Engineer: The target is the alpha subunit of protocatechuate 3,4-dioxygenase from Streptosporangium: MPAPSLPPTPSQTVGPFFAYALPYAEGPFAVSEDHPDAIELHGRVLDGAGEPVPDALLEICQPGLFGRCPTEADGSYRFRTARPDTYIPLLVFARGLLKPVWTRVYLTGDAPFLAGLDPVRRGTLVASPSGERSYRFDVRLQGDRETVFLHHVPPRG

The starting design is a minibinder of 86 residues: GIEELIEEFKKKPTYPHAVQAFVAIMELGENDDDDLLEEFVEAFLNAALRSDPAERERYGLLFELLADHYPDTVYRVLKRYVERLQ

Folding the sequences together gives this model.
């Protein structure tokens, strides 16, 4: 196994906790707790039977921000990120998927894109408040309440 | 914009920068014959080839999505890559 696996920014890993924790290097905490717009985004990844998917990997990105979080044994995941202008793009990788899926996490239900969806499908894209700065978003990979996944931007998004 | 995200990725070809540009491109639904898209796909392939095995797998899965949405651009990039090997 090759020893070096880090990108060309090794100076960012110097310092006691950065060198050993690397919490911001492609981990679930895209922003610091002190970030003025910090929110927590959490939930579970579920299969078509409603059972947890313990071997999924989720990725979020926003301008200048990136987070990655594997699911726990019960399918749970947790991010700390910045409140989005409109939505948080979310990618999901899982062993049961032939290709990764891509979706959007909205914090409110009033976006124009959502108005073009029926209420059940719209509801799969809107996170539920779970605390003052905390939102729950479950990803359902299959079934009647399957999360709406996007493979390209629909017309007039 | 997208142009800035692609330029930033080209300057610092890391997976997070690739994903940022990828999402922006997928959200806008650009034309499959766009030169900027072709520059991105080429940089994406090069970054994937340099990455470690675990990261390369994630690049590869995203590249399949690019191939689904932008088959002509992906074909042109892959054809040039294969021709350079010969």
């Amino acid at each position: 196994m090759p020893a070096p696996s880090l990108p060309p920014t090794p100076s960012q890993t110097v310092g006691p906790f950065f060198a050993y924790a690397l919490p911001y290097a492609e981990g679930p905490f895209a922003v610091s707790e002190d970030h003025p717009d910090a929110i927590e985004l959490h939930g579970r990844v579920l299969d078509g039977a409603g059972e947890p998917v313990p071997d999924a990997l989720l990725e979020i990105c926003q301008p200048g921000l990136f987070g990655r979080c594997p699911t726990e044994a019960d399918g749970s995941y947790r991010f700390r990120t910045a409140r989005p202008d409109t939505y948080i793009p979310l990618l999901v990788f899982a062993r049961g998927l032939l290709k990764p899926v891509w979706t959007r996490v909205y914090l409110t239900g009033d976006a124009p894109f959502l108005a073009g969806l029926d209420p059940v499908r719209r509801g799969t894209l809107v996170a539920s408040p779970s605390g003052e700065r905390s939102y729950r978003f479950d990803v359902r990979l299959q079934g009647d309440r399957e999360t709406v996944f996007l493979h390209h931007v629909p017309p007039r998004g | 914009g997208i142009e800035e995200l692609i330029e930033e990725f080209k300057k610092k070809p890391t997976y997070p920068h690739a994903v940022q540009a990828f999402v922006a491109i997928m959200e806008l639904g650009e034309n499959d014959d766009d030169d900027l898209l072709e520059e991105f796909v080429e940089a994406f392939l090069n970054a994937a080839l340099r990455s470690d095995p675990a990261e390369r797998e994630r690049y590869g899965l995203l590249f399949e999505l690019l191939a689904d949405h932008y088959p002509d651009t992906v074909y042109r990039v892959l054809k040039r890559y294969v021709e350079r090997l010969q």

How does it sit?

Analyst: Every structure and binding effect here is inferred by computation, not observed. The binder lays helices 2 and 4 against the target's strands and nearby loops. On helix 2, Y15, V19, V23 and M26 rest on a surface that includes target F66, C61, P89 and W102. Y15 also hydrogen-bonds to target E59, Q20 to the target backbone, and E27 to target Y87. On helix 4, L61, L62 and L65 cover target L91, F93 and P100, while R58 and D68 form salt bridges with target E59 and K99.

Engineer: What's H69E likely to do to binding?

Analyst: Likely nothing. Binder H69, on helix 4, lies against target H151 and H152 and hydrogen-bonds to their backbone. Glutamate only grazes that stretch, which suggests these contacts near the target's C-terminus contribute little. We keep the starting design.

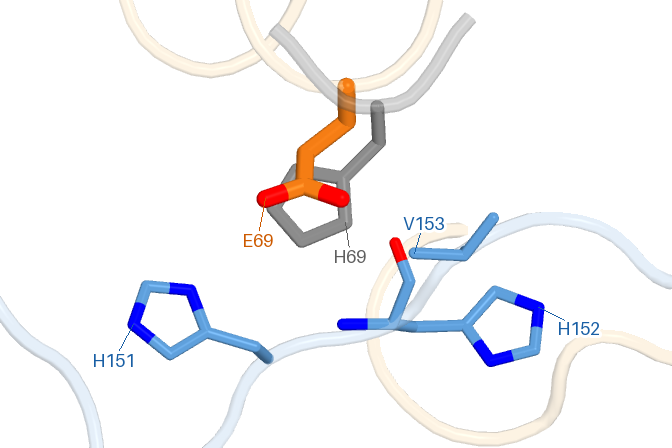
H69E beside target H151, H152 and V153, with the old side chain gray, the new one orange and target residues blue. Only one of the repeated predictions is pictured each time, with dashes for its possible hydrogen bonds; the description keeps to bonds found in a majority of the models.

Engineer: With G29N, does the binder become less sticky toward the target?

Analyst: No, it's predicted to be about equally sticky. The binder's loop glycine just brushes target V153, and asparagine finds no lasting partner. There is little to lose or gain, and the mutation is not kept.

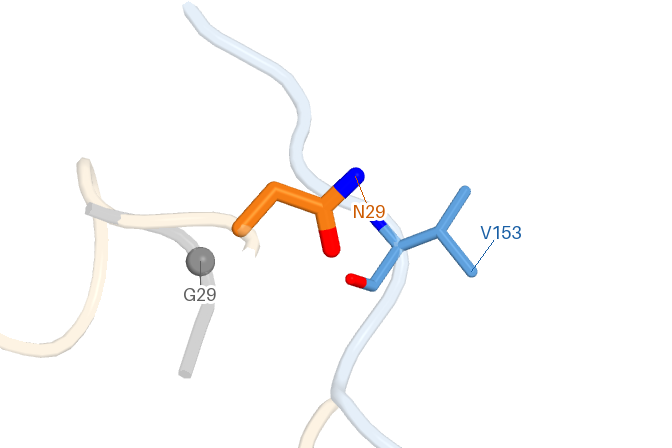
G29N with target V153.

Engineer: What's the effect of E27D on binding?

Analyst: Neutral, as predicted. The shorter acid on helix 2 keeps the hydrogen bond to target Y87, gives up packing against that ring and gains a salt bridge to target R104. Binder H69 also reaches target W102. These changes may balance out, and E27 stays.

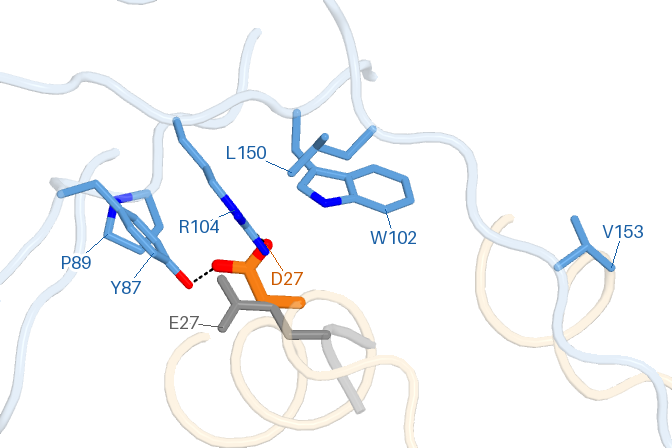
E27D with target Y87, W102 and R104.

Engineer: Does R58F compromise recognition of the target?

Analyst: No, predicted recognition improves. Binder R58, on helix 4, pairs with target E59 and rests on F93, but it also sits near the like charge of target R68. Phenylalanine sacrifices the salt bridge, removes that repulsion and packs against target L22, L57 and F93. Elsewhere, binder E55 is no longer close to the like-charged target E26, and binder H69 loses its hold on target H152. I infer that this pocket prefers a hydrophobic group to a charge with mixed neighbours. R58F becomes the current lead.

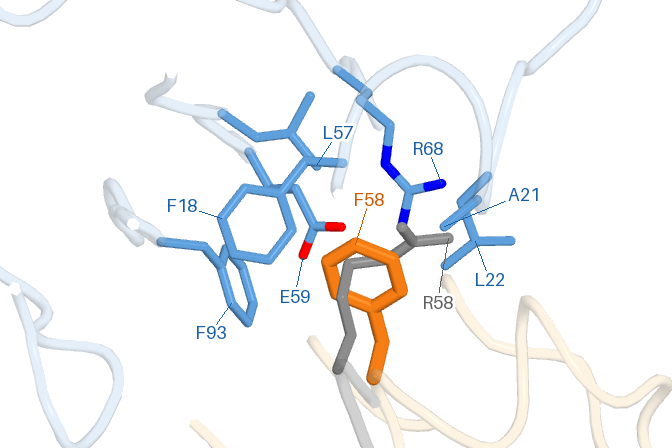
R58F with target L22, L57, E59, R68 and F93.

Engineer: Would ordering P16R/Q20N/E27D give me a better binder than I have now?

Analyst: No, a worse one is predicted. All three lie on helix 2. R16 keeps proline's contact with target F66 and adds hydrogen bonds to target Y24 and the G64 backbone. D27 holds target Y87 and R104, as E27 does in the current lead. The shorter N20, however, loses glutamine's packing on target C61 and its hydrogen bonds to the backbone of Q62 and L65. That lost reach is a plausible cause, though this mutant doesn't isolate it. None is kept.

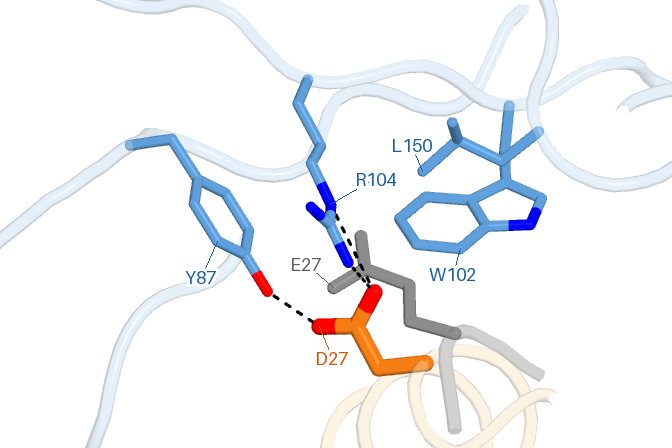
The E27D mutation of this mutant, with target Y87, W102 and R104.

Engineer: What's V23S/M26F/H69R likely to do to binding?

Analyst: Likely diminish it greatly. In the current lead, binder V23 nestles against target C61 and P89, M26 lies on target W102, and H69 is marginal. The mutant has no reliable placement, so I can't describe new contacts. Serine may be too small and polar, or phenylalanine too rigid, but the three mutations can't be separated. We discard it.

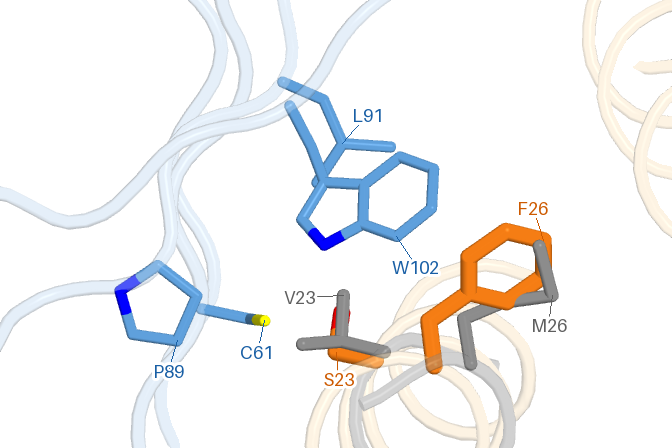
V23S and M26F, laid onto the earlier design's pose, with target C61, P89, L91 and W102.

Engineer: With E27I/G29R/H69Y, does the binder become less sticky?

Analyst: Yes, it's expected to be less sticky. Binder I27 rests on target W102, R29 reaches target V153, and Y69 contacts target W102 and H151, with a hydrogen bond to the latter's backbone. But isoleucine can't keep glutamate's bonds to target Y87 and R104. That loss may outweigh the added packing, though the other mutations could contribute. The current lead stands.

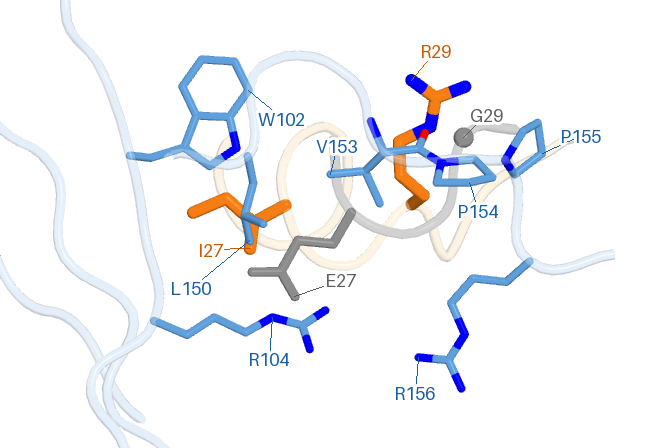
E27I and G29R with target W102, R104 and V153.

Engineer: What's the effect of M26R?

Analyst: Negative, by prediction. Binder M26 lays a flexible, nonpolar side chain on target W102. Arginine leaves that ring and only skims target L150 and V153. Binder Q20 also loses its hydrogen bond to target Q62, and binder L62 its contact with target F93, despite small gains elsewhere. A charged group seems a poor replacement on this hydrophobic patch, so M26 stays.

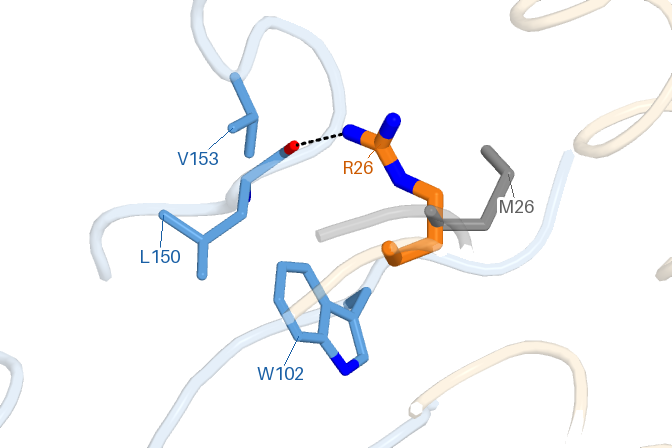
M26R with target W102, L150 and V153.

Engineer: Does E27D alone compromise recognition in the current lead?

Analyst: No, modelled recognition is essentially unaffected. Both acids hydrogen-bond to target Y87 and pair with target R104, so the carboxylate appears to work at either length. This also makes E27D an unlikely culprit in P16R/Q20N/E27D. We keep E27.

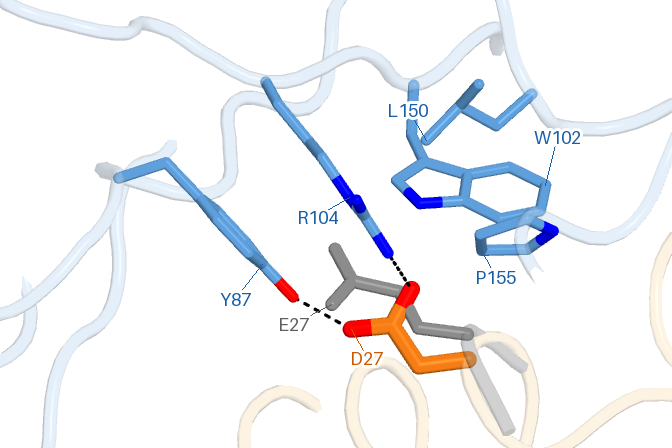
E27D with target Y87, W102 and R104.

Engineer: Would ordering E27I by itself give me a better binder?

Analyst: No, the prediction is a worse binder. I27 packs against target P89 and W102, and its backbone hydrogen-bonds to target R104, while binder L28 picks up target Y87. Still, the side-chain hydrogen bond to Y87 and the salt bridge are gone. Since aspartate is tolerated and isoleucine isn't, the acid seems to matter more than extra nonpolar contact. It is not carried forward.

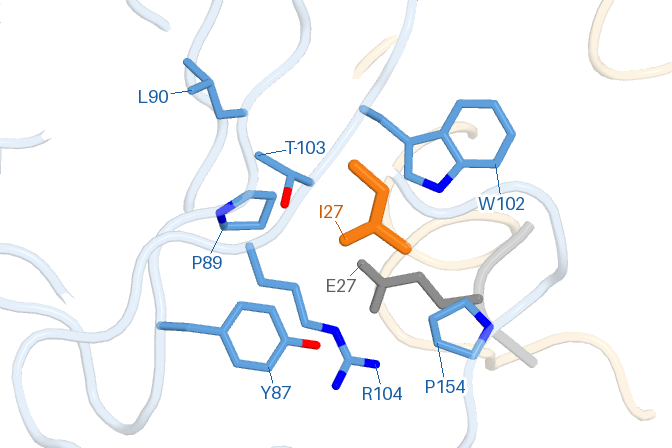
E27I with target Y87, P89, W102 and R104.

Engineer: What's E57V likely to do to binding?

Analyst: Likely very little. Binder position 57 is on helix 4, next to F58, yet neither glutamate nor valine makes a stable contact with the target here. The current lead is unchanged.

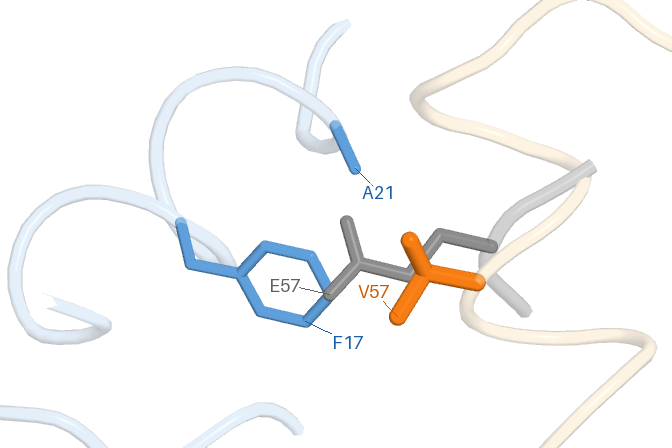
E57V with target F17 and A21.

Engineer: Does F22W make the binder less sticky?

Analyst: No, it's predicted to become stickier. Binder F22, on helix 2, hardly reaches target L91. Tryptophan's larger ring system settles against both L91 and W102, probably filling space that phenylalanine leaves open. F22W joins R58F in the current lead.

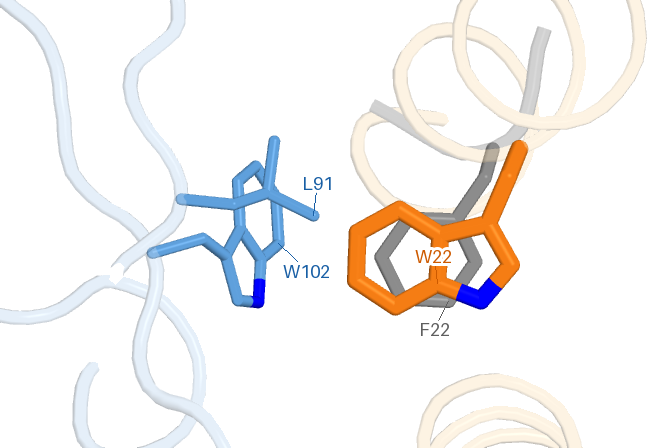
F22W with target L91 and W102.

Engineer: What's the effect of Y15M/E30K/E57R, in brief?

Analyst: Strongly negative, as computed. Binder Y15 hydrogen-bonds to target E59 and packs against it and F66, and methionine has neither the hydroxyl nor the ring. In the current lead, binder E30 sits in a loop without a regular partner, and E57 touches target P7. No dependable pose emerges for the mutant. Losing tyrosine is a reasonable suspect, but the two charge reversals could also matter. All three are dropped.

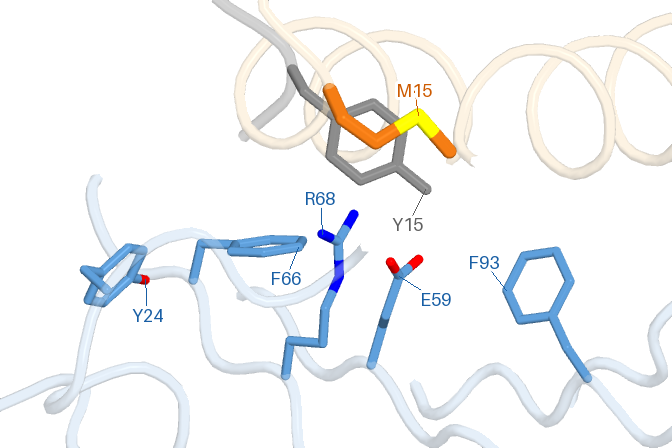
The Y15M mutation of this mutant, with target E59, F66 and R68.

Engineer: Does F44Y/F58L/L61G compromise recognition?

Analyst: No, recognition is predicted to improve. Binder position 44, on helix 3, has no persistent target contact with either ring. L58 keeps phenylalanine's contacts with target L57 and F93. G61 gives up leucine's packing on target F93 and P100, retaining only a faint touch of P100. The pose shifts: binder L62 gains target P100, and binder V19 trades target L91 for C61. Smaller side chains may let helix 4 settle differently, but the contacts don't clearly explain the gain, and no single mutation earns the credit. All three enter the current lead.

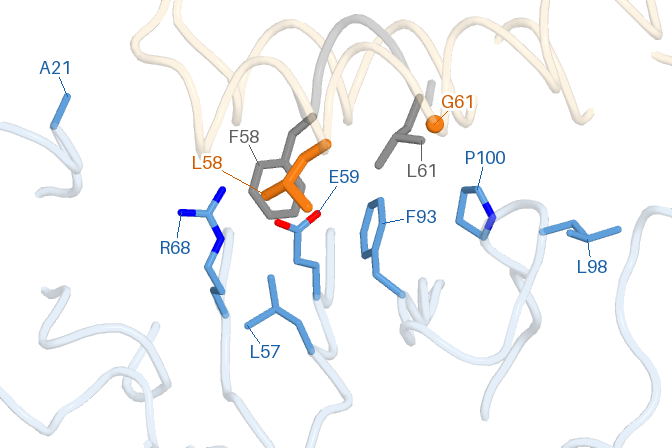
F58L and L61G with target L57, F93 and P100.

Engineer: Would ordering P16R give me a better binder than I have now?

Analyst: No, an equivalent one is expected. Proline and arginine both rest on target F66, and the hydrogen bonds arginine makes in the earlier triple mutant don't appear. That adds suspicion to Q20N there, although the background differs. Binder P16 stays.

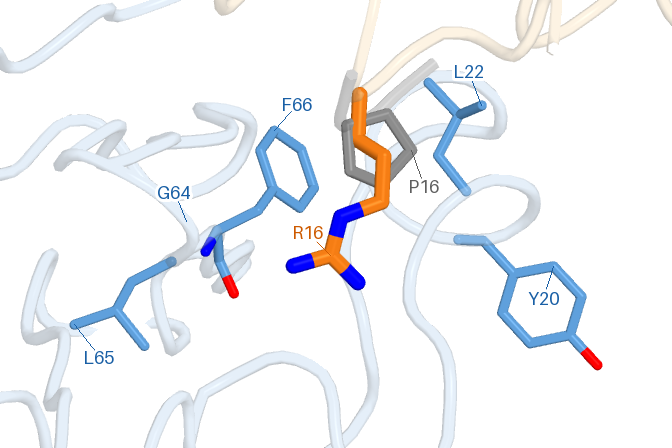
P16R with target G64, L65 and F66.

Engineer: What's I2V likely to do to binding?

Analyst: Likely nothing. This is a small trim on the binder's helix 1, and neither side chain engages the target. We keep I2.

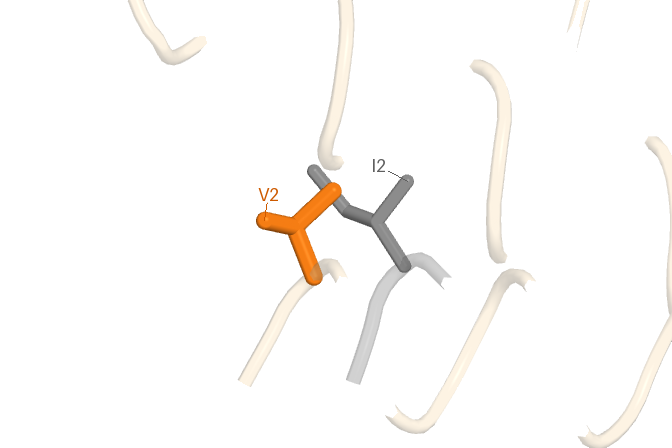
I2V, with no target residue close enough to be drawn.

Engineer: With E27D in this background, does the binder become less sticky?

Analyst: No, about equally sticky by prediction. Aspartate reproduces glutamate's hydrogen bond to target Y87, its salt bridge to R104 and its packing on Y87 and W102. The two acids again look interchangeable, and E27 remains.

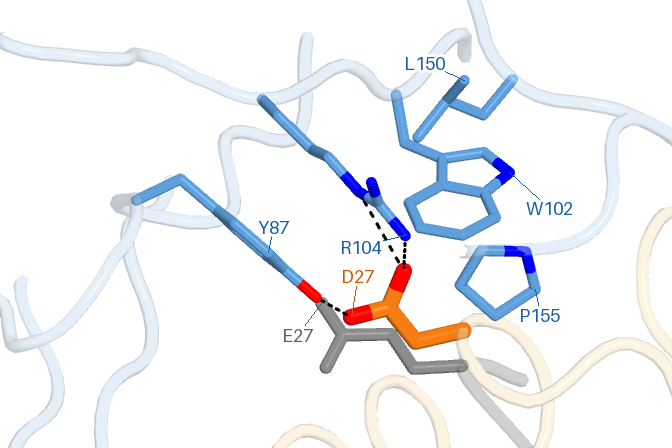
E27D with target Y87, W102 and R104.

Engineer: Which design comes out best overall?

Analyst: The one carrying F22W/F44Y/R58L/L61G relative to the start. Its predicted binding is far better than the starting design's, and its interface is modelled with confidence: GIEELIEEFKKKPTYPHAVQAWVAIMELGENDDDDLLEEFVEAYLNAALRSDPAERELYGGLFELLADHYPDTVYRVLKRYVERLQ

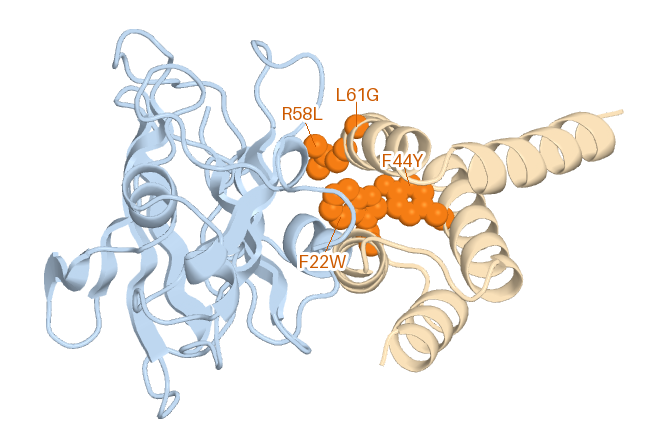
The final complex, with the target pale blue, the binder pale orange and side chains that differ from the start as orange spheres.

Engineer: So what does this target want from a binder?

Analyst: The predictions favor a hydrophobic centre with polar anchors around it. On binder helix 2, that means tryptophan at 22 against target L91 and W102, methionine at 26 on W102, and valines at 19 and 23 over C61, F66 and P89. On helix 4, they favor leucine or phenylalanine at 58 against target L57 and F93, with binder L62 and L65 covering the surface around target P100. Glycine at binder 61 is supported only together with F44Y and F58L.

The best-supported anchor is an acid of either length at binder 27, facing target Y87 and R104. The best design also retains binder Y15 bonded to target E59, Q20 to the target backbone, and D68 to target K99. Mutants that replace Y15, Q20 or V23 fare worse, though always alongside other mutations, so preserving them is a precaution.

The predictions argue against arginine at binder 26 or 58 and against trading the acid at 27 for isoleucine. The single changes tried at binder 2, 16, 29, 57 and 69 make little predicted difference.